The site on this BCR family protein from Desulfosporosinus posed a problem of mixed chemistry. Its helices presented flexible, positively charged lysines and arginines beside glutamines, an aspartate and a stretch of nonpolar surface. A binder had to cover that surface while leaving the polar groups either a partner or access to water.

Target sequence: MTNSTPYSESKDDIVRRLKKIEGQVKGIQRMVESDKYCVDVLIQVAAVRAALNRVGTIVFEHHSRGCMRNAVENNNQEAAIEELIGVLAKFIK

Starting minibinder, 63 residues: MKLTLEHYREAAKVAVEAGYSKAEAIAYLYELDIEYTDDEDEDEEEVFDDINDAAYAVYDEER

Predicted starting complex, target first:
Amino acid sequence: MTNSTPYSESKDDIVRRLKKIEGQVKGIQRMVESDKYCVDVLIQVAAVRAALNRVGTIVFEHHSRGCMRNAVENNNQEAAIEELIGVLAKFIK
Amino acid sequence: MKLTLEHYREAAKVAVEAGYSKAEAIAYLYELDIEYTDDEDEDEEEVFDDINDAAYAVYDEER
Repeated sequence: MTNSTPYSESKDDIVRRLKKIEGQVKGIQRMVESDKYCVDVLIQVAAVRAALNRVGTIVFEHHSRGCMRNAVENNNQEAAIEELIGVLAKFIK
Repeated sequence: MKLTLEHYREAAKVAVEAGYSKAEAIAYLYELDIEYTDDEDEDEEEVFDDINDAAYAVYDEER
């Protein structure tokens, strides 16, 4: 049974964002195929990177809420904290 | 609802005034698209072209 912020709502947002990113990447493909100036391509790549970072933040937020809820119920908060730190360190590298 | 080129241009002007780089402005315009555009009204090629036309028009006016 879902809690106050069910995963299905975050999933729909994540999928919608990924669909937009897919379209944006297709645009970059057209730019490269048309021999667009490389700096303009890099600007687009930077914009896509920002969009993917936003998706990653949303995924991490959802995971963190579930992880801590479970840890409180099972009294293993220190293990959960170490897991979240490890996941975050890999993402922001 | 469907955002128009003029909506994107006005948003790009706000981004310029806020000190955003062109890449940051493009990312911001896509956030508006996510927030305000219905999925079934979306043509990805048109959105890409409109956002970039707006961003480049506004940012290239400032030399």

Nothing was measured at the bench, and every structure and outcome here was a computational prediction. Each mutant was built on the best design so far, called the template, and compared with it.

## Mutant 1: A27S/Y56F

A27S/Y56F made predicted binding stronger, and the mutant became the template. Binder Tyr56 had hydrogen-bonded to target Asp40. Phe56 lost that bond but lay against both Asp40 and target Ile43, while binder position 27 still only grazed the target. Better nonpolar packing was a plausible cause, though neither edit was tested alone.

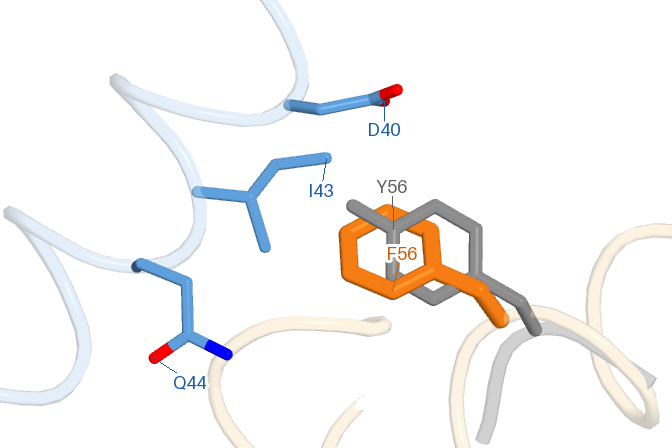
Y56F beside target Asp40, Ile43 and Gln44, with the old side chain gray, the new one orange and target residues blue. Dashes in these pictures mark polar contacts in a single prediction; a bond that most other predictions lack is treated as absent in the text.

## Mutant 2: F48A/F56I

Next came F48A/F56I. It hurt predicted binding badly and was dropped. Binder Phe48 had spanned target Gln24, Gly27, Met31 and Gln44, and binder Phe56 had covered target Asp40 and Ile43. Without these rings the binder could not be placed reliably, suggesting that at least one was an anchor.

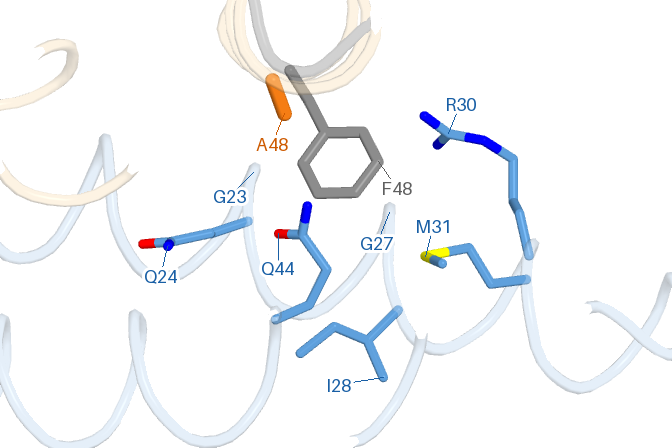
F48A among target Gln24, Gly27, Ile28, Met31 and Gln44.

## Mutant 3: E31D/I34W/E42D/E44M

Bearing E31D/I34W/E42D/E44M, the binder was predicted to bind far less strongly, so the template stayed. Binder Glu31 had paired with target Arg17, binder Glu42 and Glu44 with target Lys20, and binder Ile34 had rested on both basic side chains. No trustworthy complex emerged. Shorter acids, a lost charge or the bulky tryptophan could each have contributed.

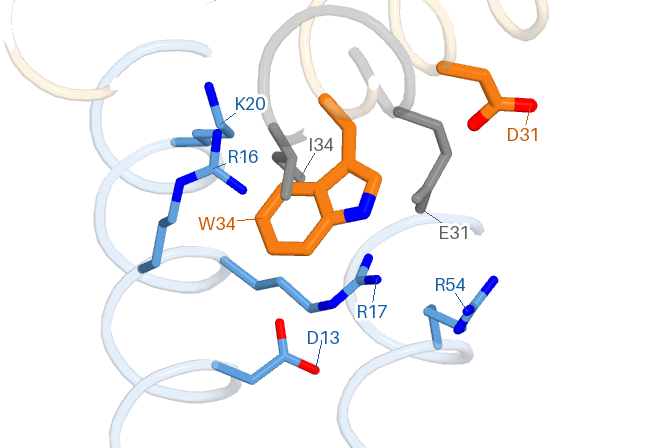
I34W and E31D near target Arg16, Arg17 and Lys20.

## Mutant 4: H7D/E45G

H7D/E45G left predicted binding about the same and was not kept. Binder position 7 had no lasting contact in either form. Gly45 gave up the packing and salt bridge between binder Glu45 and target Arg30, so that pairing appeared dispensable.

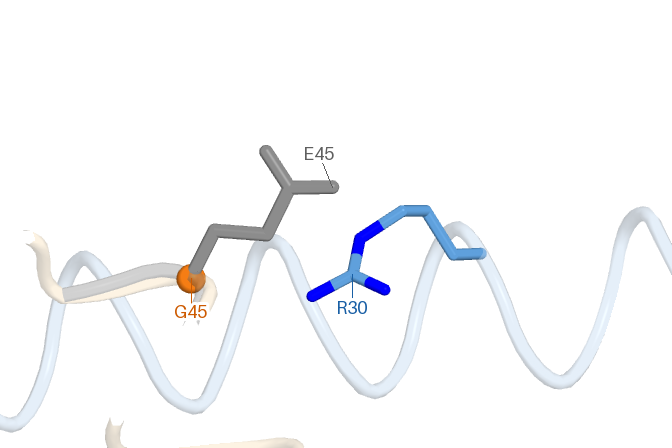
E45G beside target Arg30.

## Mutant 5: Y30D/D39E

Y30D/D39E was tried next. It greatly hurt modelled binding and was discarded. Binder Tyr30 had lain across target Lys20 and Gln24, and Asp39 in the binder's loop had paired with target Arg16. The mutant's placement was uncertain. Losing the ring seemed a likelier cause than lengthening the acid, but the effects were not separated.

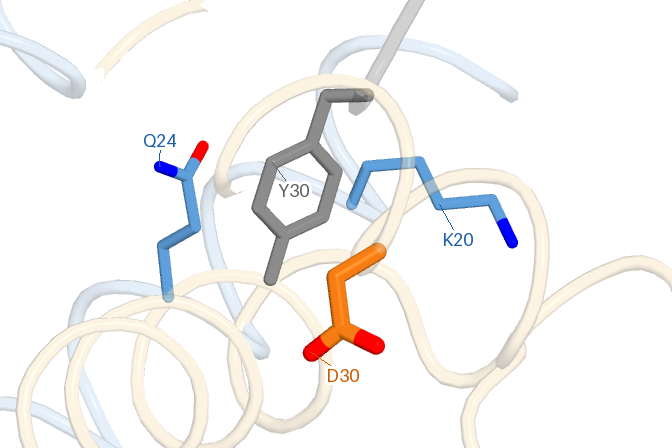
Y30D laid onto the template's pose, with target Lys20 and Gln24.

## Mutant 6: D33E

Bearing D33E, the binder had essentially unchanged predicted affinity, and Asp33 was retained. Either acid formed a salt bridge to target Lys20. The longer glutamate also leaned on that lysine, and a backbone hydrogen bond to target Arg16 appeared, without evident benefit.

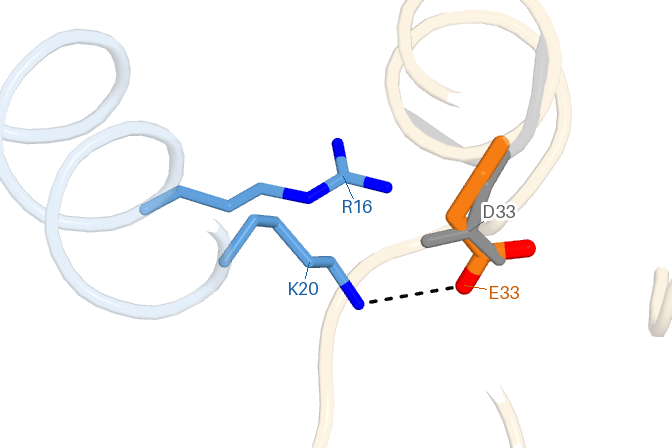
D33E with target Arg16 and Lys20.

## Mutant 7: N52T

N52T strengthened predicted binding and entered the template. Binder Thr52 hydrogen-bonded to target Gln44 just as Asn52 had, while binder Ile26 lost its contact with that glutamine. A compact hydroxyl side chain evidently suited the position, but the contacts did not explain the gain.

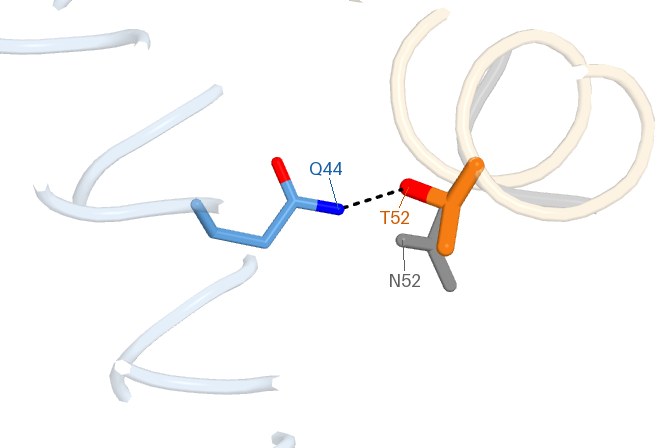
N52T facing target Gln44.

## Mutant 8: E44Y

Next came E44Y. It hurt predicted binding and was rejected. Binder Tyr44 lay against target Lys19 and Lys20 but could not replace the glutamate's salt bridge to Lys20, and binder Tyr30 also lost touch with that lysine. Beside these positive groups, charge appeared more useful than aromatic surface.

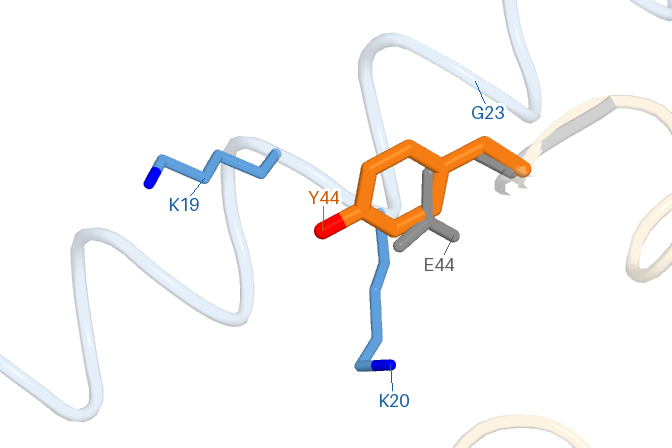
E44Y near target Lys19, Lys20 and Gly23.

## Mutant 9: D38Q

With D38Q, the binder was expected to bind about as strongly as before, and the template stood. Both side chains at this binder loop position only brushed target Arg16, so removing the charge probably cost little.

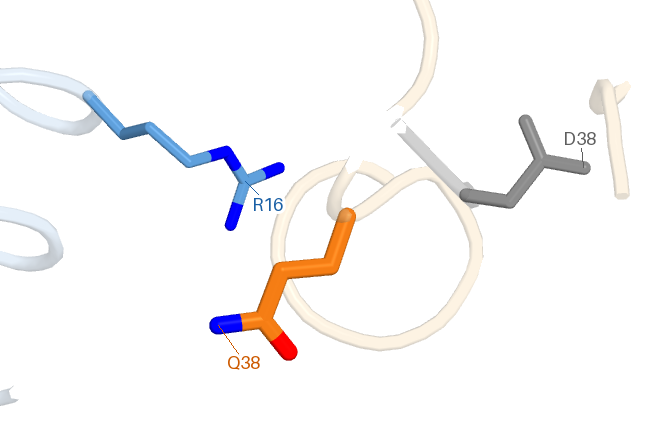
D38Q near target Arg16.

## Mutant 10: Y30K/E31Q

Y30K/E31Q made predicted binding far weaker and was dropped. The edits removed the binder's ring from target Lys20 and Gln24 and neutralized the partner of target Arg17. No dependable binding geometry remained. Either loss could have mattered, as could placing a lysine against an already positive patch.

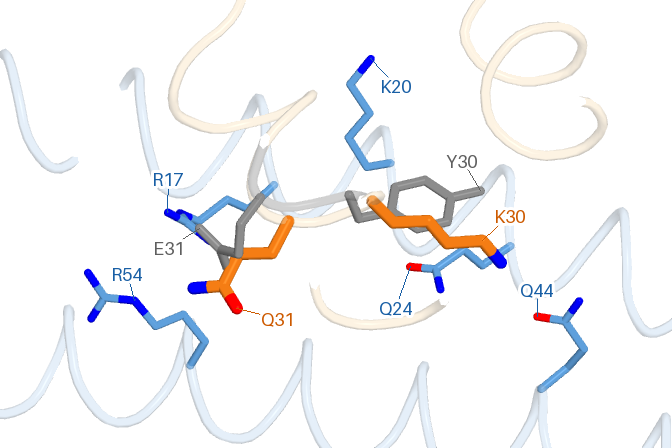
Y30K and E31Q laid onto the template's pose, near target Arg17, Lys20 and Gln24.

## Mutant 11: A23V/E45D

A23V/E45D followed. It did not appreciably change computed binding and was set aside. Binder Val23 extended the alanine's contact with target Ile43 to target Ala46 and Ala47. Binder Asp45 kept the salt bridge to target Arg30 but no longer lay along it. The edits were either both minor or offset each other.

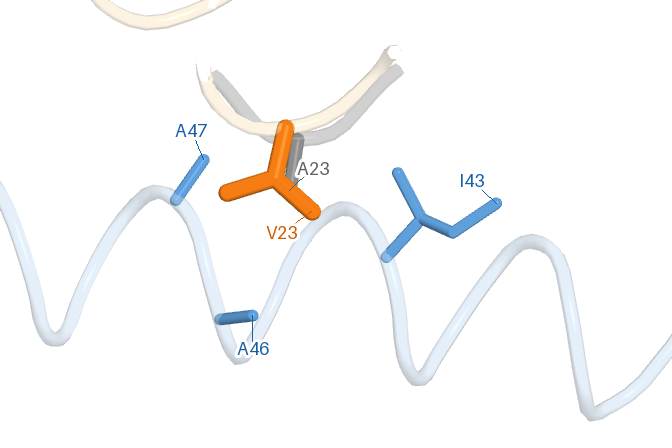
A23V against target Ile43, Ala46 and Ala47.

## Mutant 12: Y30N/E31D/E44R/E45D

Bearing Y30N/E31D/E44R/E45D, the binder was predicted to bind much less strongly, and no edit was kept. It lost the ring over target Lys20 and Gln24, shortened the acids serving target Arg17 and Arg30, and reversed a charge facing Lys20. Repulsion plausibly added to lost packing, but the modelled complex was too uncertain to read.

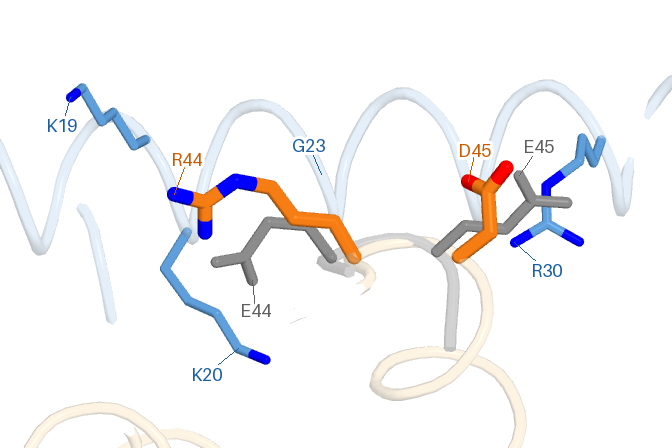
E44R and E45D with target Lys19, Lys20, Gly23 and Arg30.

## Mutant 13: E31F/D33G

E31F/D33G weakened predicted binding sharply, leaving the template in place. Binder Phe31 and Gly33 scarcely reached target Arg17 and Lys20, where the acids had formed salt bridges. Binder Glu44 also left Lys20 for target Arg30, which lost its pairing with binder Asp49. The damage seemed to spread through the charge network.

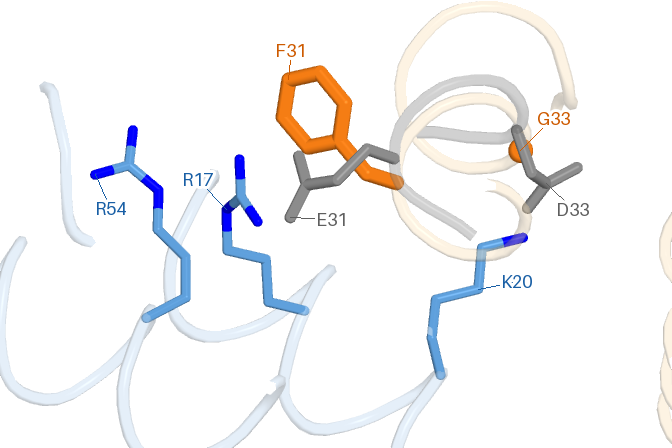
E31F and D33G near target Arg17, Lys20 and Arg54.

## Mutant 14: E45G

E45G was then tried alone. It did not noticeably change predicted binding and was not adopted. The binder again lost this position's packing and salt bridge with target Arg30. Exposed ion pairs often gain little over contact with water, which may have applied here.

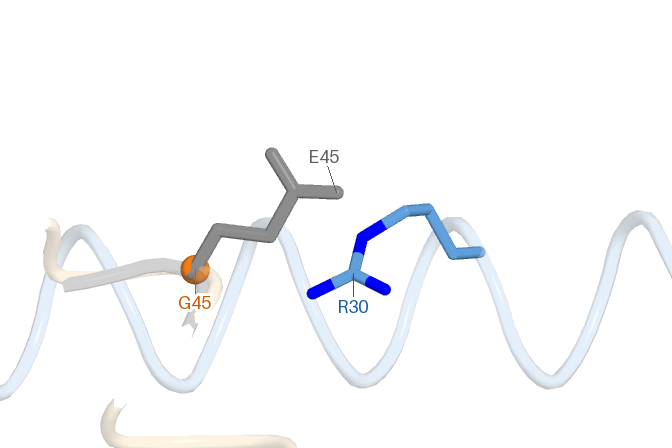
The single edit E45G beside target Arg30.

## Mutant 15: I34L/A55V

Carrying I34L/A55V, the binder was predicted to bind more strongly and became the template. Binder Leu34 kept the contacts with target Arg17 and Lys20 and also lay against target Arg16, with a backbone hydrogen bond to it. Elsewhere, binder Phe48 reached target Ile28 and binder Asp33 settled against Lys20. Binder position 55 stayed off the interface, making leucine's fit the likelier explanation, though an indirect effect of valine was not excluded.

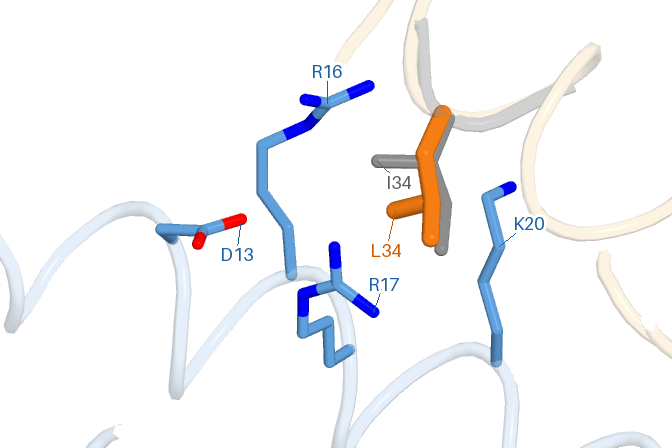
I34L among target Asp13, Arg16, Arg17 and Lys20.

## Mutant 16: Y30H/D38E/E45D/F56M

Y30H/D38E/E45D/F56M made computed binding much weaker and was discarded. Binder His30 touched target Gln24 but not Lys20, and binder Met56 lost target Ile43 and hardly met Asp40. Binder Glu44 also let go of Lys20. Binder Glu38 only skimmed target Arg16 and binder Asp45 still paired with target Arg30, so the replacements at 30 and 56 were the stronger suspects.

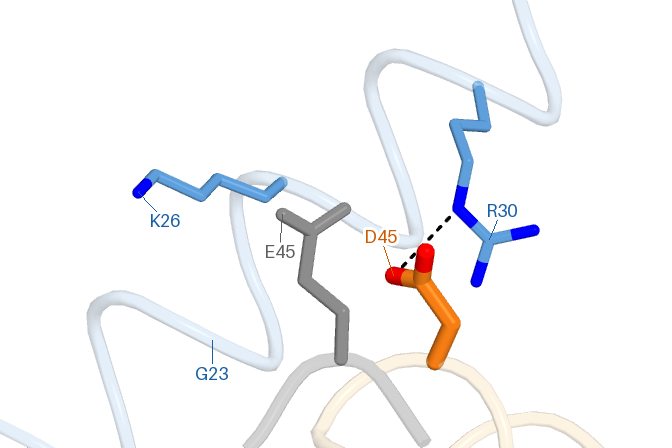
E45D near target Gly23, Lys26 and Arg30.

## Mutant 17: A23M/F56Q

Next came A23M/F56Q. It hurt predicted binding and was not kept. Binder Met23 met target Ala46 and Ala47 instead of Ile43, while binder Gln56 made only glancing contact with target Asp40. Both positions had thus left Ile43, and poorer burial of that nonpolar side chain may have caused the decline.

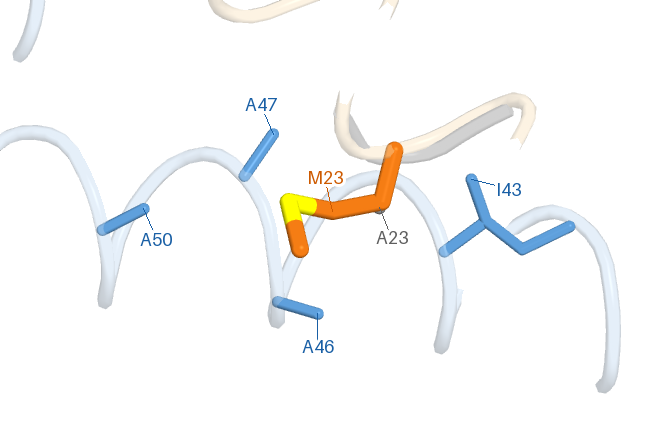
A23M with target Ile43, Ala46, Ala47 and Ala50.

## Mutant 18: Y30M/E44D

Bearing Y30M/E44D, the binder had far lower predicted affinity, and the template stayed. Binder Met30 held target Gln24 but lost target Lys20. Binder Asp44 kept the salt bridge to that lysine, yet neither it nor binder Asp33 pressed against it. Charge pairing without close packing around Lys20 appeared insufficient.

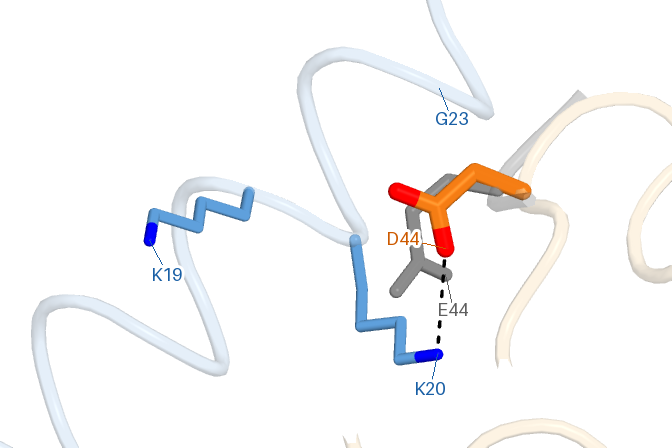
E44D beside target Lys19, Lys20 and Gly23.

## Mutant 19: A18K/D33N/T37D/E44D

A18K/D33N/T37D/E44D made predicted binding stronger, and all four edits were kept. Binder Asn33 hydrogen-bonded to target Lys20 in place of the earlier salt bridge and packing, while binder Asp44 both paired with and rested on that lysine. Binder Lys18 made no lasting contact, and binder Asp37 lost the threonine's backbone hydrogen bond to target Arg16.

These contacts offered no clear reason for the gain. Asp44 was, however, acceptable with Tyr30 present, pointing to Y30M, alone or in combination, as the problem in mutant 18.

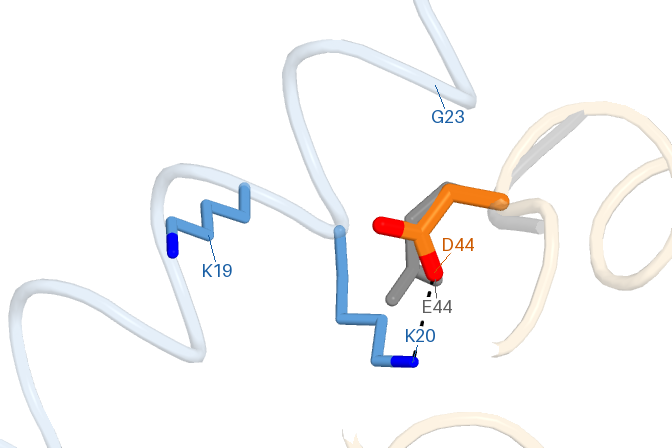
E44D with target Lys19, Lys20 and Gly23.

## The best design and what the predictions favored

Mutant 19 was the best design overall, carrying A18K/A27S/D33N/I34L/T37D/E44D/N52T/A55V/Y56F relative to the start. Its predicted binding was far stronger than the starting design's, and its interface was modelled with confidence.

Final sequence: MKLTLEHYREAAKVAVEKGYSKAEAISYLYELNLEYDDDEDEDDEEVFDDITDAVFAVYDEER

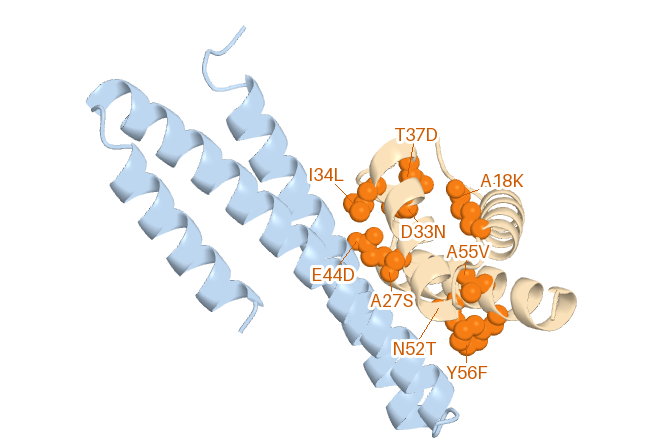
The final complex, with the target pale blue, the binder pale orange and side chains that differ from the start as orange spheres.

At the target's basic patch, the predictions favored close packing surrounded by acidic or polar partners. On the binder's second helix, that meant Tyr30 across target Lys20 and Gln24, Leu34 along target Arg16, Arg17 and Lys20, and Glu31 paired with Arg17. Every mutant that replaced Tyr30 or Glu31 fared far worse, although always with other edits present. Target Lys20 was also served by acids at binder positions 42 and 44, and by aspartate, glutamate or asparagine at 33.

On the less charged surface, they favored binder Phe48 over target Gly27, Ile28 and Met31, binder Thr52 hydrogen-bonded to target Gln44, and binder Phe56 against target Asp40 and Ile43. The binder's acids at 38 and 45 could each be removed with little predicted effect.

The predictions argued against tyrosine in place of the acid at binder position 44. Less directly, from combined edits, they argued against giving up the aromatic side chains at 30, 48 and 56, stripping the polar groups from 31 and 33, or pointing a positive charge at target Lys20.